Side-chain replacements in a minibinder against a DUF1877 protein

The starting design was an 80-residue minibinder that lay against its target, a DUF1877 domain-containing protein from Rhodobacterales, mainly through its first and third helices. All structures and changes in binding described here are computational predictions, not experimental observations.

Target sequence: MSLDFGFNRQDESVALWFHNHWDFLDMFTEEPLVQLETPNDFYVTRPMVSAVIKKIEAEMVENDQPVPAMPACHTQEFAMLEEAIPWDFHCAEPEDWEAALPHYRVLLYRLLADVRTDGCLICGWDA

Starting design: SSNLSFKERRELRPYIHAAAFEFLGENALDDPSDDAAELVAKYNARLQRFISERLGREIDLTTQQLLIEVSMWLKARAAQ

Modelled complex:
Amino acid sequence: MSLDFGFNRQDESVALWFHNHWDFLDMFTEEPLVQLETPNDFYVTRPMVSAVIKKIEAEMVENDQPVPAMPACHTQEFAMLEEAIPWDFHCAEPEDWEAALPHYRVLLYRLLADVRTDGCLICGWDA
Amino acid sequence: SSNLSFKERRELRPYIHAAAFEFLGENALDDPSDDAAELVAKYNARLQRFISERLGREIDLTTQQLLIEVSMWLKARAAQ
Repeated sequence: MSLDFGFNRQDESVALWFHNHWDFLDMFTEEPLVQLETPNDFYVTRPMVSAVIKKIEAEMVENDQPVPAMPACHTQEFAMLEEAIPWDFHCAEPEDWEAALPHYRVLLYRLLADVRTDGCLICGWDA
Repeated sequence: SSNLSFKERRELRPYIHAAAFEFLGENALDDPSDDAAELVAKYNARLQRFISERLGREIDLTTQQLLIEVSMWLKARAAQ
């Protein structure tokens, strides 16, 4: 079985996408969603992204993982964090959830910046 | 909203998936619908109960979580 999902900007460009990150998608579907016309699509709001960030940060604390302050998304420091994400991270379900959390956190801060710009994004999934 | 913590759902996901597929294989194989939202609307309560019974604890999945399981199952049914 495979899952593809992505977060799309209003101009239909892809802000973020994944193949088989089932548990990560599940973090967004835990609460009632604002559905679009198709049942596989939902609006992604700033409170929703912030809530997922908080859940990931809380789990990192519980795991005794460091949770350093996140640099602003326009900085080179943030770009270096993005570049440290394994090149194939998006393409397969992580085998080590704890090791994936810092990568998800970086990607979520980028996503939060995109939500501010667009007001909301659209998540679409195909499973 | 789910009655499971995220950690619990992550750990139970393969068992929830297997239980959902068992129910759908027993109850929806010959259903003429190929629309996941229609099947979720039809089977929601029975599917939730079956999953809970199979796992031995009360499970309360969101509609979106059920849509994902039914969508996967429909692809599997279509491939046979």

On the binder's first helix, Phe6 rested against the target's Asp23, Met27 and Trp97, while Arg9, Arg10 and Arg13 formed salt bridges with the target's Asp26, Glu59 and Asp23, respectively. On the third helix, Gln64, Leu67, Ile68 and Ser71 gathered around the target's Trp125. Further along, the binder's Met72 touched the target's Met1, Trp22 and Ala127, and its Lys75 paired with the target's Asp126. Each trial made one or more replacements in the binder and was compared with the current lead, initially this design.

Trial 1, S2R/I68L, was expected to hurt binding. The variant could not be placed reliably on the target. The binder's Ser2, in a loop, had only grazed the target's Glu30, whereas Ile68 had fitted against the target's Trp22 and Trp125. Leucine is as hydrophobic as isoleucine but branches further from the backbone, so it may have suited these rings less well, although the new arginine could also have been responsible.

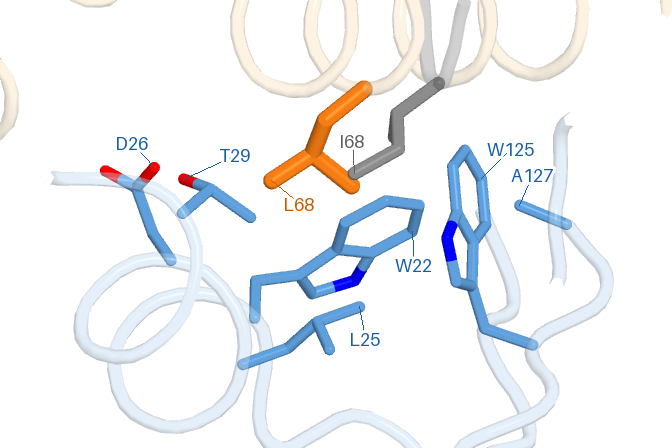
I68L near the target's Trp22 and Trp125, with the old side chain in gray, the new one in orange and target residues in blue. Only one of the repeated predictions is pictured each time, with dashes for its possible hydrogen bonds; only those that persist from model to model count as bonds in the text.

Trial 2 combined L67F/K75L on the third helix and was expected to hurt, with no dependable bound structure emerging. The binder's Leu67 had lain against the target's Pro39 and Trp125, where a rigid phenyl ring might have been hard to accommodate. Leucine at binder position 75 could supply neither the lysine's salt bridge to the target's Asp126 nor its hydrogen bond to the Ala127 backbone.

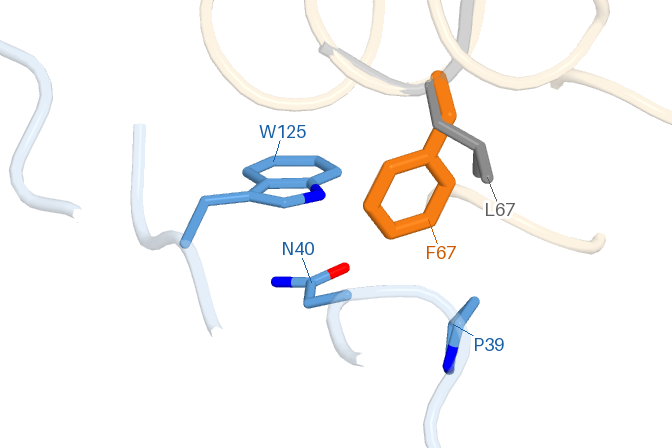
L67F beside the target's Pro39, Asn40 and Trp125, with the variant laid onto the earlier design's pose.

In trial 3, R13Y/Q64L/A76F was likewise expected to hurt, and its placement was uncertain. The binder's Arg13 had paired with the target's Asp23, while Gln64 had hydrogen-bonded to the target's Gln35 and the backbone of Pro39. Tyrosine lacks the charge and leucine the amide for those interactions. The binder's Ala76 had scarcely reached the target's Met1. The share of each replacement could not be separated.

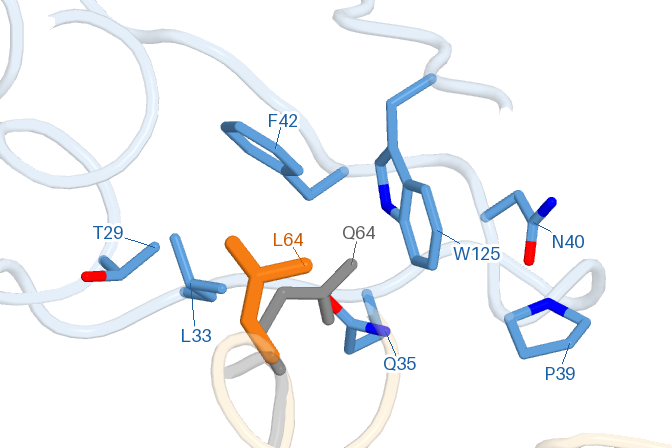
Q64L among the target's Thr29, Leu33, Gln35, Pro39 and Trp125.

Trial 4 tested L67R alone, which was expected to make little difference. Like the leucine, the binder's Arg67 lay against the target's Pro39 and Trp125, and it added a hydrogen bond to the Pro39 backbone. Arginine's hydrocarbon stem can stand in for a nonpolar side chain, but the new bond may only have repaid the cost of drawing a charged group out of water. The starting design remained the current lead.

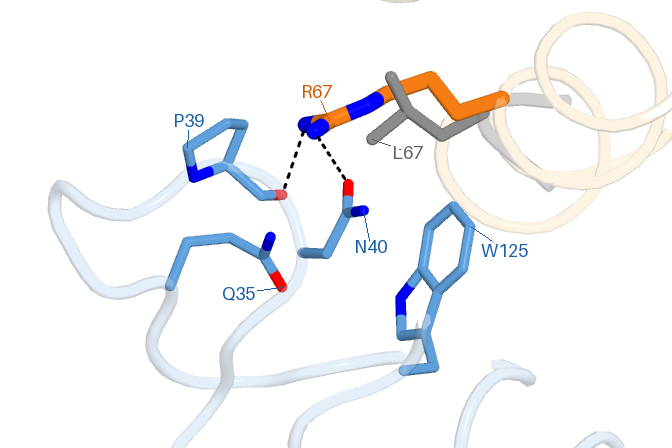
L67R next to the target's Gln35, Pro39, Asn40 and Trp125.

Trial 5, F6L/R57V/L67R, was expected to help. The binder's Leu6 kept the contact with the target's Met27 but gave up those Phe6 had made with Asp23 and Trp97. Loop position 57 had no lasting target contact with either side chain, and Arg67 behaved as before. Elsewhere, the binder's Thr62 reached the target's Glu31, Gln65 reached Glu30, and Ser71 hydrogen-bonded to the Ala127 backbone. Since L67R alone had been neutral, the gain probably involved one or both of the other replacements; a smaller residue at position 6 may have let the binder settle differently. All three were carried forward.

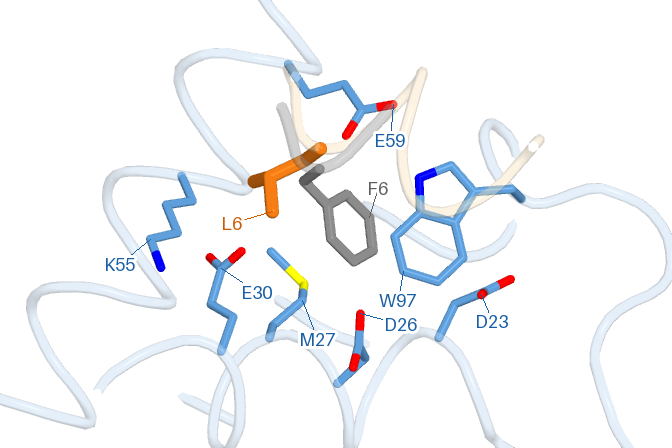
F6L near the target's Asp23, Met27 and Trp97.

The first-helix pair R9K/R13N, in trial 6, was expected to hurt and left the binding position unresolved. In the current lead, the binder's Arg9 only brushed the target's Asp26 and Glu30, and lysine preserved its charge. Arg13, however, lay against the target's Trp22 and formed a salt bridge with Asp23. Short, neutral asparagine seemed the likelier cause, though this pair did not isolate it.

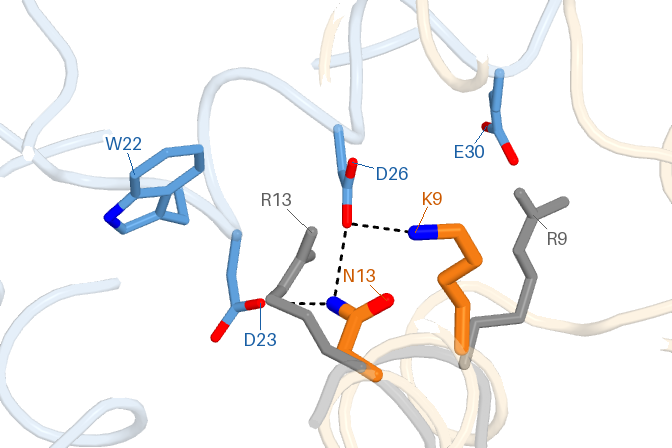
R9K and R13N facing the target's Trp22, Asp23, Asp26 and Glu30.

Trial 7, L6Y/I68G/A76K, was expected to hurt severely and yielded no trustworthy complex. Glycine removed the binder's Ile68 side chain from the target's Leu25 and Trp125, and it also tends to destabilize helices. Tyrosine put a larger, more polar group where the binder's Leu6 had met the target's Met27, while Ala76 had made no persistent contact. Lost hydrophobic packing was a plausible cause, but no single replacement could be blamed.

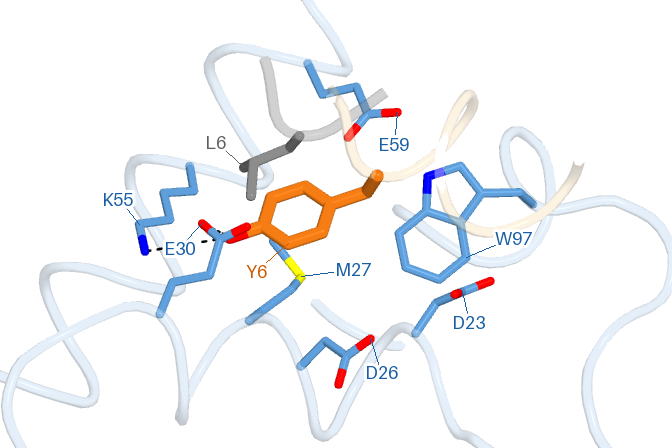
L6Y near the target's Asp23, Met27, Glu59 and Trp97.

In trial 8, L6I/A76L was expected to hurt. The binder's Ile6 retained the target's Met27 and also touched Lys55, while position 76 stayed off the interface. The binder's Phe21 regained contact with the target's Met1, but packing was lost between the binder's Arg13, Thr62 and Gln65 and the target's Asp23, Glu31 and Glu30, respectively. Isoleucine's branch close to the backbone may have shifted the binder, although an effect of Leu76 could not be excluded.

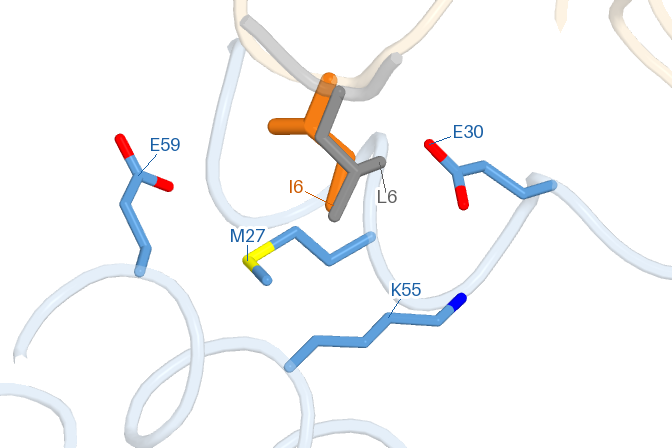
L6I with the target's Met27, Glu30, Lys55 and Glu59.

Trial 9 reversed a charge with K75E, a replacement expected to hurt. The binder's Lys75 had formed a salt bridge with the target's Asp126 and a hydrogen bond to the Ala127 backbone, whereas glutamate hardly reached Ala127. The binder's Gln64 also lost hydrogen bonds to the target's Trp125 and Pro39 backbone, and Gln65 left Glu30. This acidic end of the target chain apparently favored a positive partner, which would also fit the earlier result with Leu75.

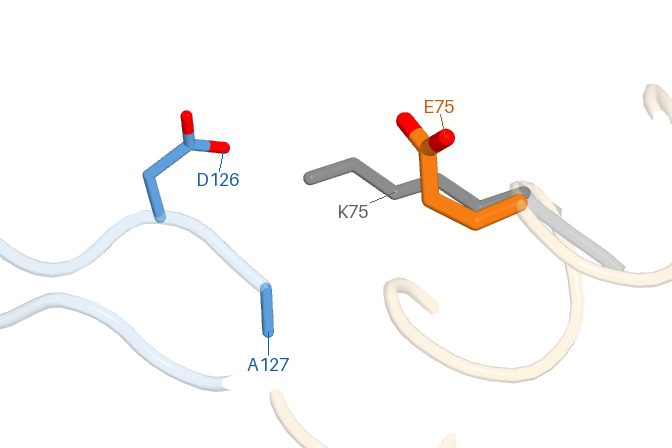
K75E opposite the target's Asp126 and Ala127.

R13T, in trial 10, was expected to hurt even on its own. The variant had no well-defined position on the target. Threonine is too short to reproduce the way the binder's Arg13 lay along the target's Trp22, and it has no charge to offer Asp23. Together with the tyrosine and asparagine variants, this suggested that the site needed both reach and positive charge.

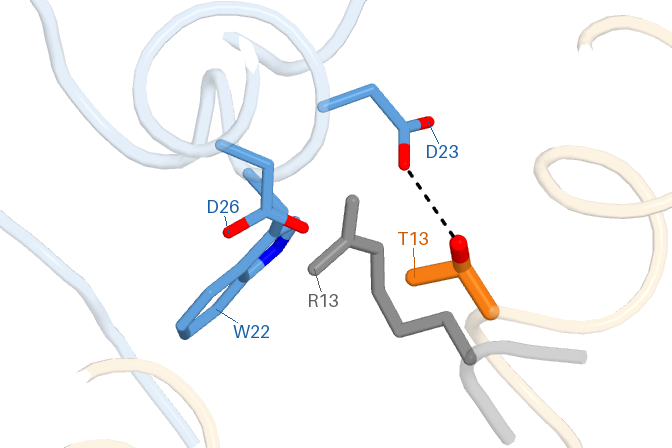
R13T beside the target's Trp22, Asp23 and Asp26.

Trial 11, R10G/R13Y/R67K, was expected to hurt badly, and again no credible complex was obtained. The binder's Arg10 had touched the target's Asp23 and Trp97 and paired with Glu59, so replacing it along with Arg13 stripped much of the positive charge facing this acidic patch. Lysine at binder position 67 kept its charge but might not have reproduced arginine's bond to the target's Pro39 backbone. The individual effects remained unknown.

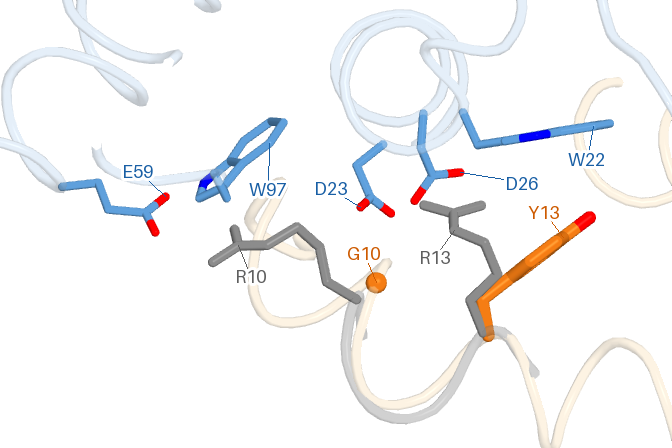
R10G and R13Y near the target's Trp22, Asp23, Glu59 and Trp97, with the variant laid onto the earlier design's pose.

Trial 12 introduced Y15K/H17Q/M72A and was expected to help. On the binder's first helix, position 15 remained clear of the target, while Gln17 made a contact with the target's Met1 that histidine had not. On the third helix, Ala72 kept Met1 but lost the methionine's contacts with the target's Trp22 and Ala127. The binder's Ile68 now reached Trp22 and Phe21 reached Met1, although Arg67 no longer packed against the target's Pro39. Trimming position 72 may have made room for its neighbors, but the gain belonged to the set, which became the current lead.

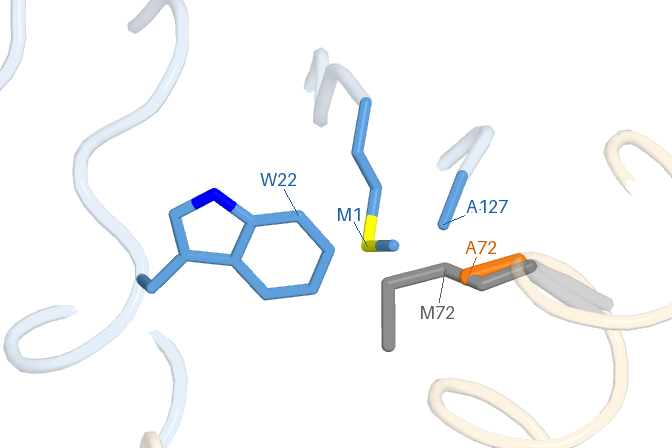
M72A among the target's Met1, Trp22 and Ala127.

In trial 13, the third-helix pair Q65N/E69T was also expected to help. The binder's Gln65 had rested against the target's Thr29 and Glu30. The shorter asparagine let go of Glu30 and hydrogen-bonded to Thr29, suggesting a better-placed amide. Binder position 69 made no consistent contact before or after, though removing a negative charge may have suited this acidic target. Both replacements were kept.

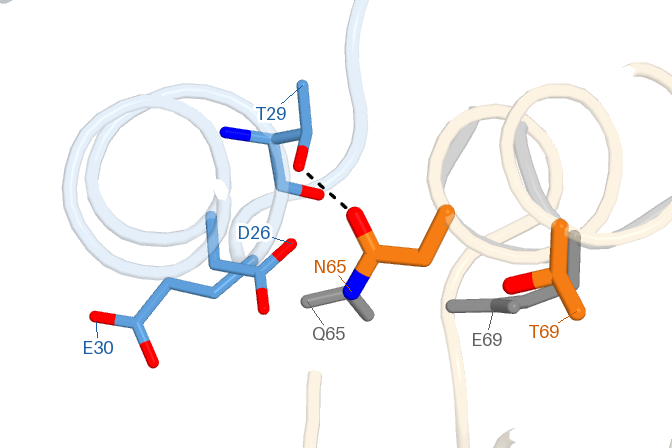
Q65N and E69T with the target's Asp26, Thr29 and Glu30.

Trial 14, L29R, was expected to leave binding essentially unchanged. Neither side chain at this binder loop position engaged the target, so the added charge had no direct partner. The binder's Leu6 picked up contact with the target's Met27, which had lapsed in the current lead, while Asn65 lost its packing against the target's Thr29. The replacement was not adopted.

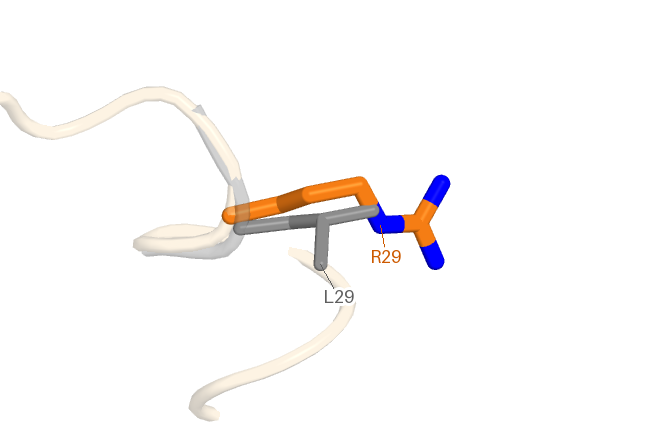
L29R, with no target residue close enough to be drawn.

Trial 15, S52T in the binder's second helix, was expected to help. Neither serine nor threonine held a contact with the target. Elsewhere, the binder's Leu6 gained packing against the target's Met27 and Ile56 and a hydrogen bond from its own backbone to Glu59, while Arg10 lost its salt bridge to Glu59. The contacts did not explain how an added methyl group produced these shifts, so any effect was presumably indirect. This variant became the current lead.

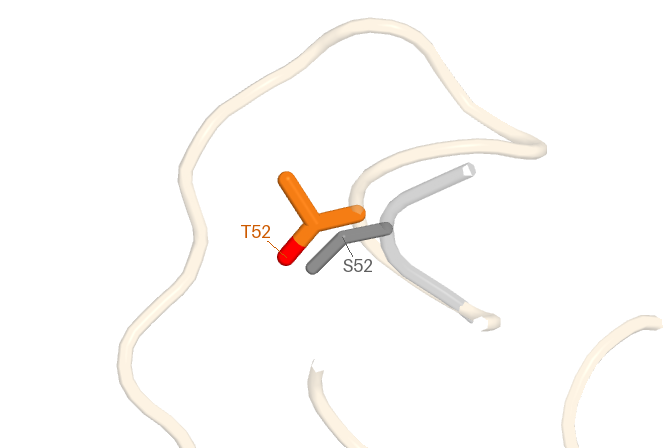
S52T, with no target residue near enough to be shown.

F21R, in trial 16, was expected to hurt. The binder's Phe21, on the first helix, had lain against the target's Met1, which arginine only skimmed. Methionine packs well against aromatic rings, and a flexible, charged side chain was probably a poor substitute. Phenylalanine was retained.

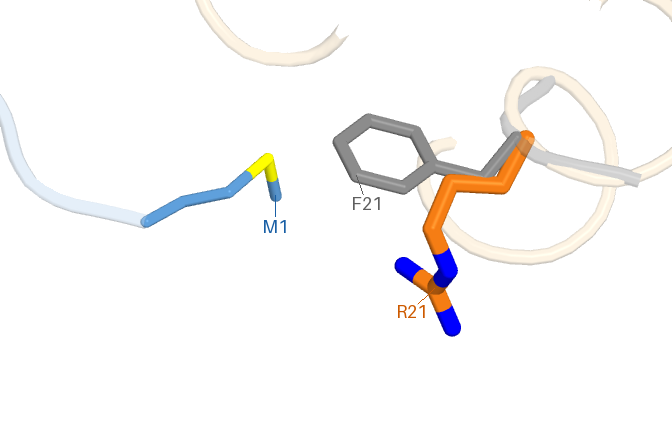
F21R next to the target's Met1.

The best design overall was the one from trial 15, carrying F6L/Y15K/H17Q/S52T/R57V/Q65N/L67R/E69T/M72A. It was predicted to bind far better than the starting design, with a confidently modelled interface.

Final design: SSNLSLKERRELRPKIQAAAFEFLGENALDDPSDDAAELVAKYNARLQRFITERLGVEIDLTTQNLRITVSAWLKARAAQ

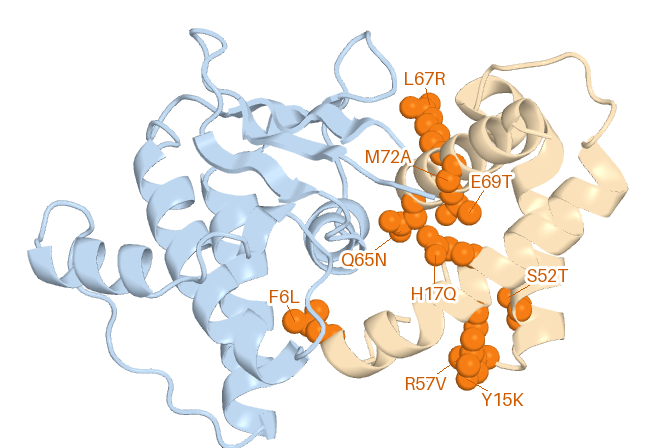
The whole final complex, with the target in pale blue, the binder in pale orange and side chains that differ from the start as orange spheres.

Overall, the predictions favored long, positive side chains opposite the target's acidic patches. In the final model, the binder's Arg10 and Arg13 paired with the target's Asp23 and Glu93, Arg9 with Glu30, and Lys75 with Asp126. Single replacements supported the need for Arg13 and Lys75 most directly. The favored nonpolar contacts were the binder's Leu6 against the target's Met27, Ile56 and Trp97, Ile68 against Trp22, Leu25 and Trp125, and Phe21 against Met1, with a small residue at binder position 72.

Between these patches, the predictions favored hydrogen-bonding groups: the binder's Gln64 for the target's Gln35, Asn65 for Thr29, and Ser71 for the Ala127 backbone. Binder position 67 accepted leucine or arginine. They argued against short or neutral residues at binder position 13, a negative charge at 75 and arginine at 21. Less certainly, because the evidence came from combined replacements, they also disfavored isoleucine or tyrosine at 6, glycine at 10, leucine at 64, and leucine or glycine at 68.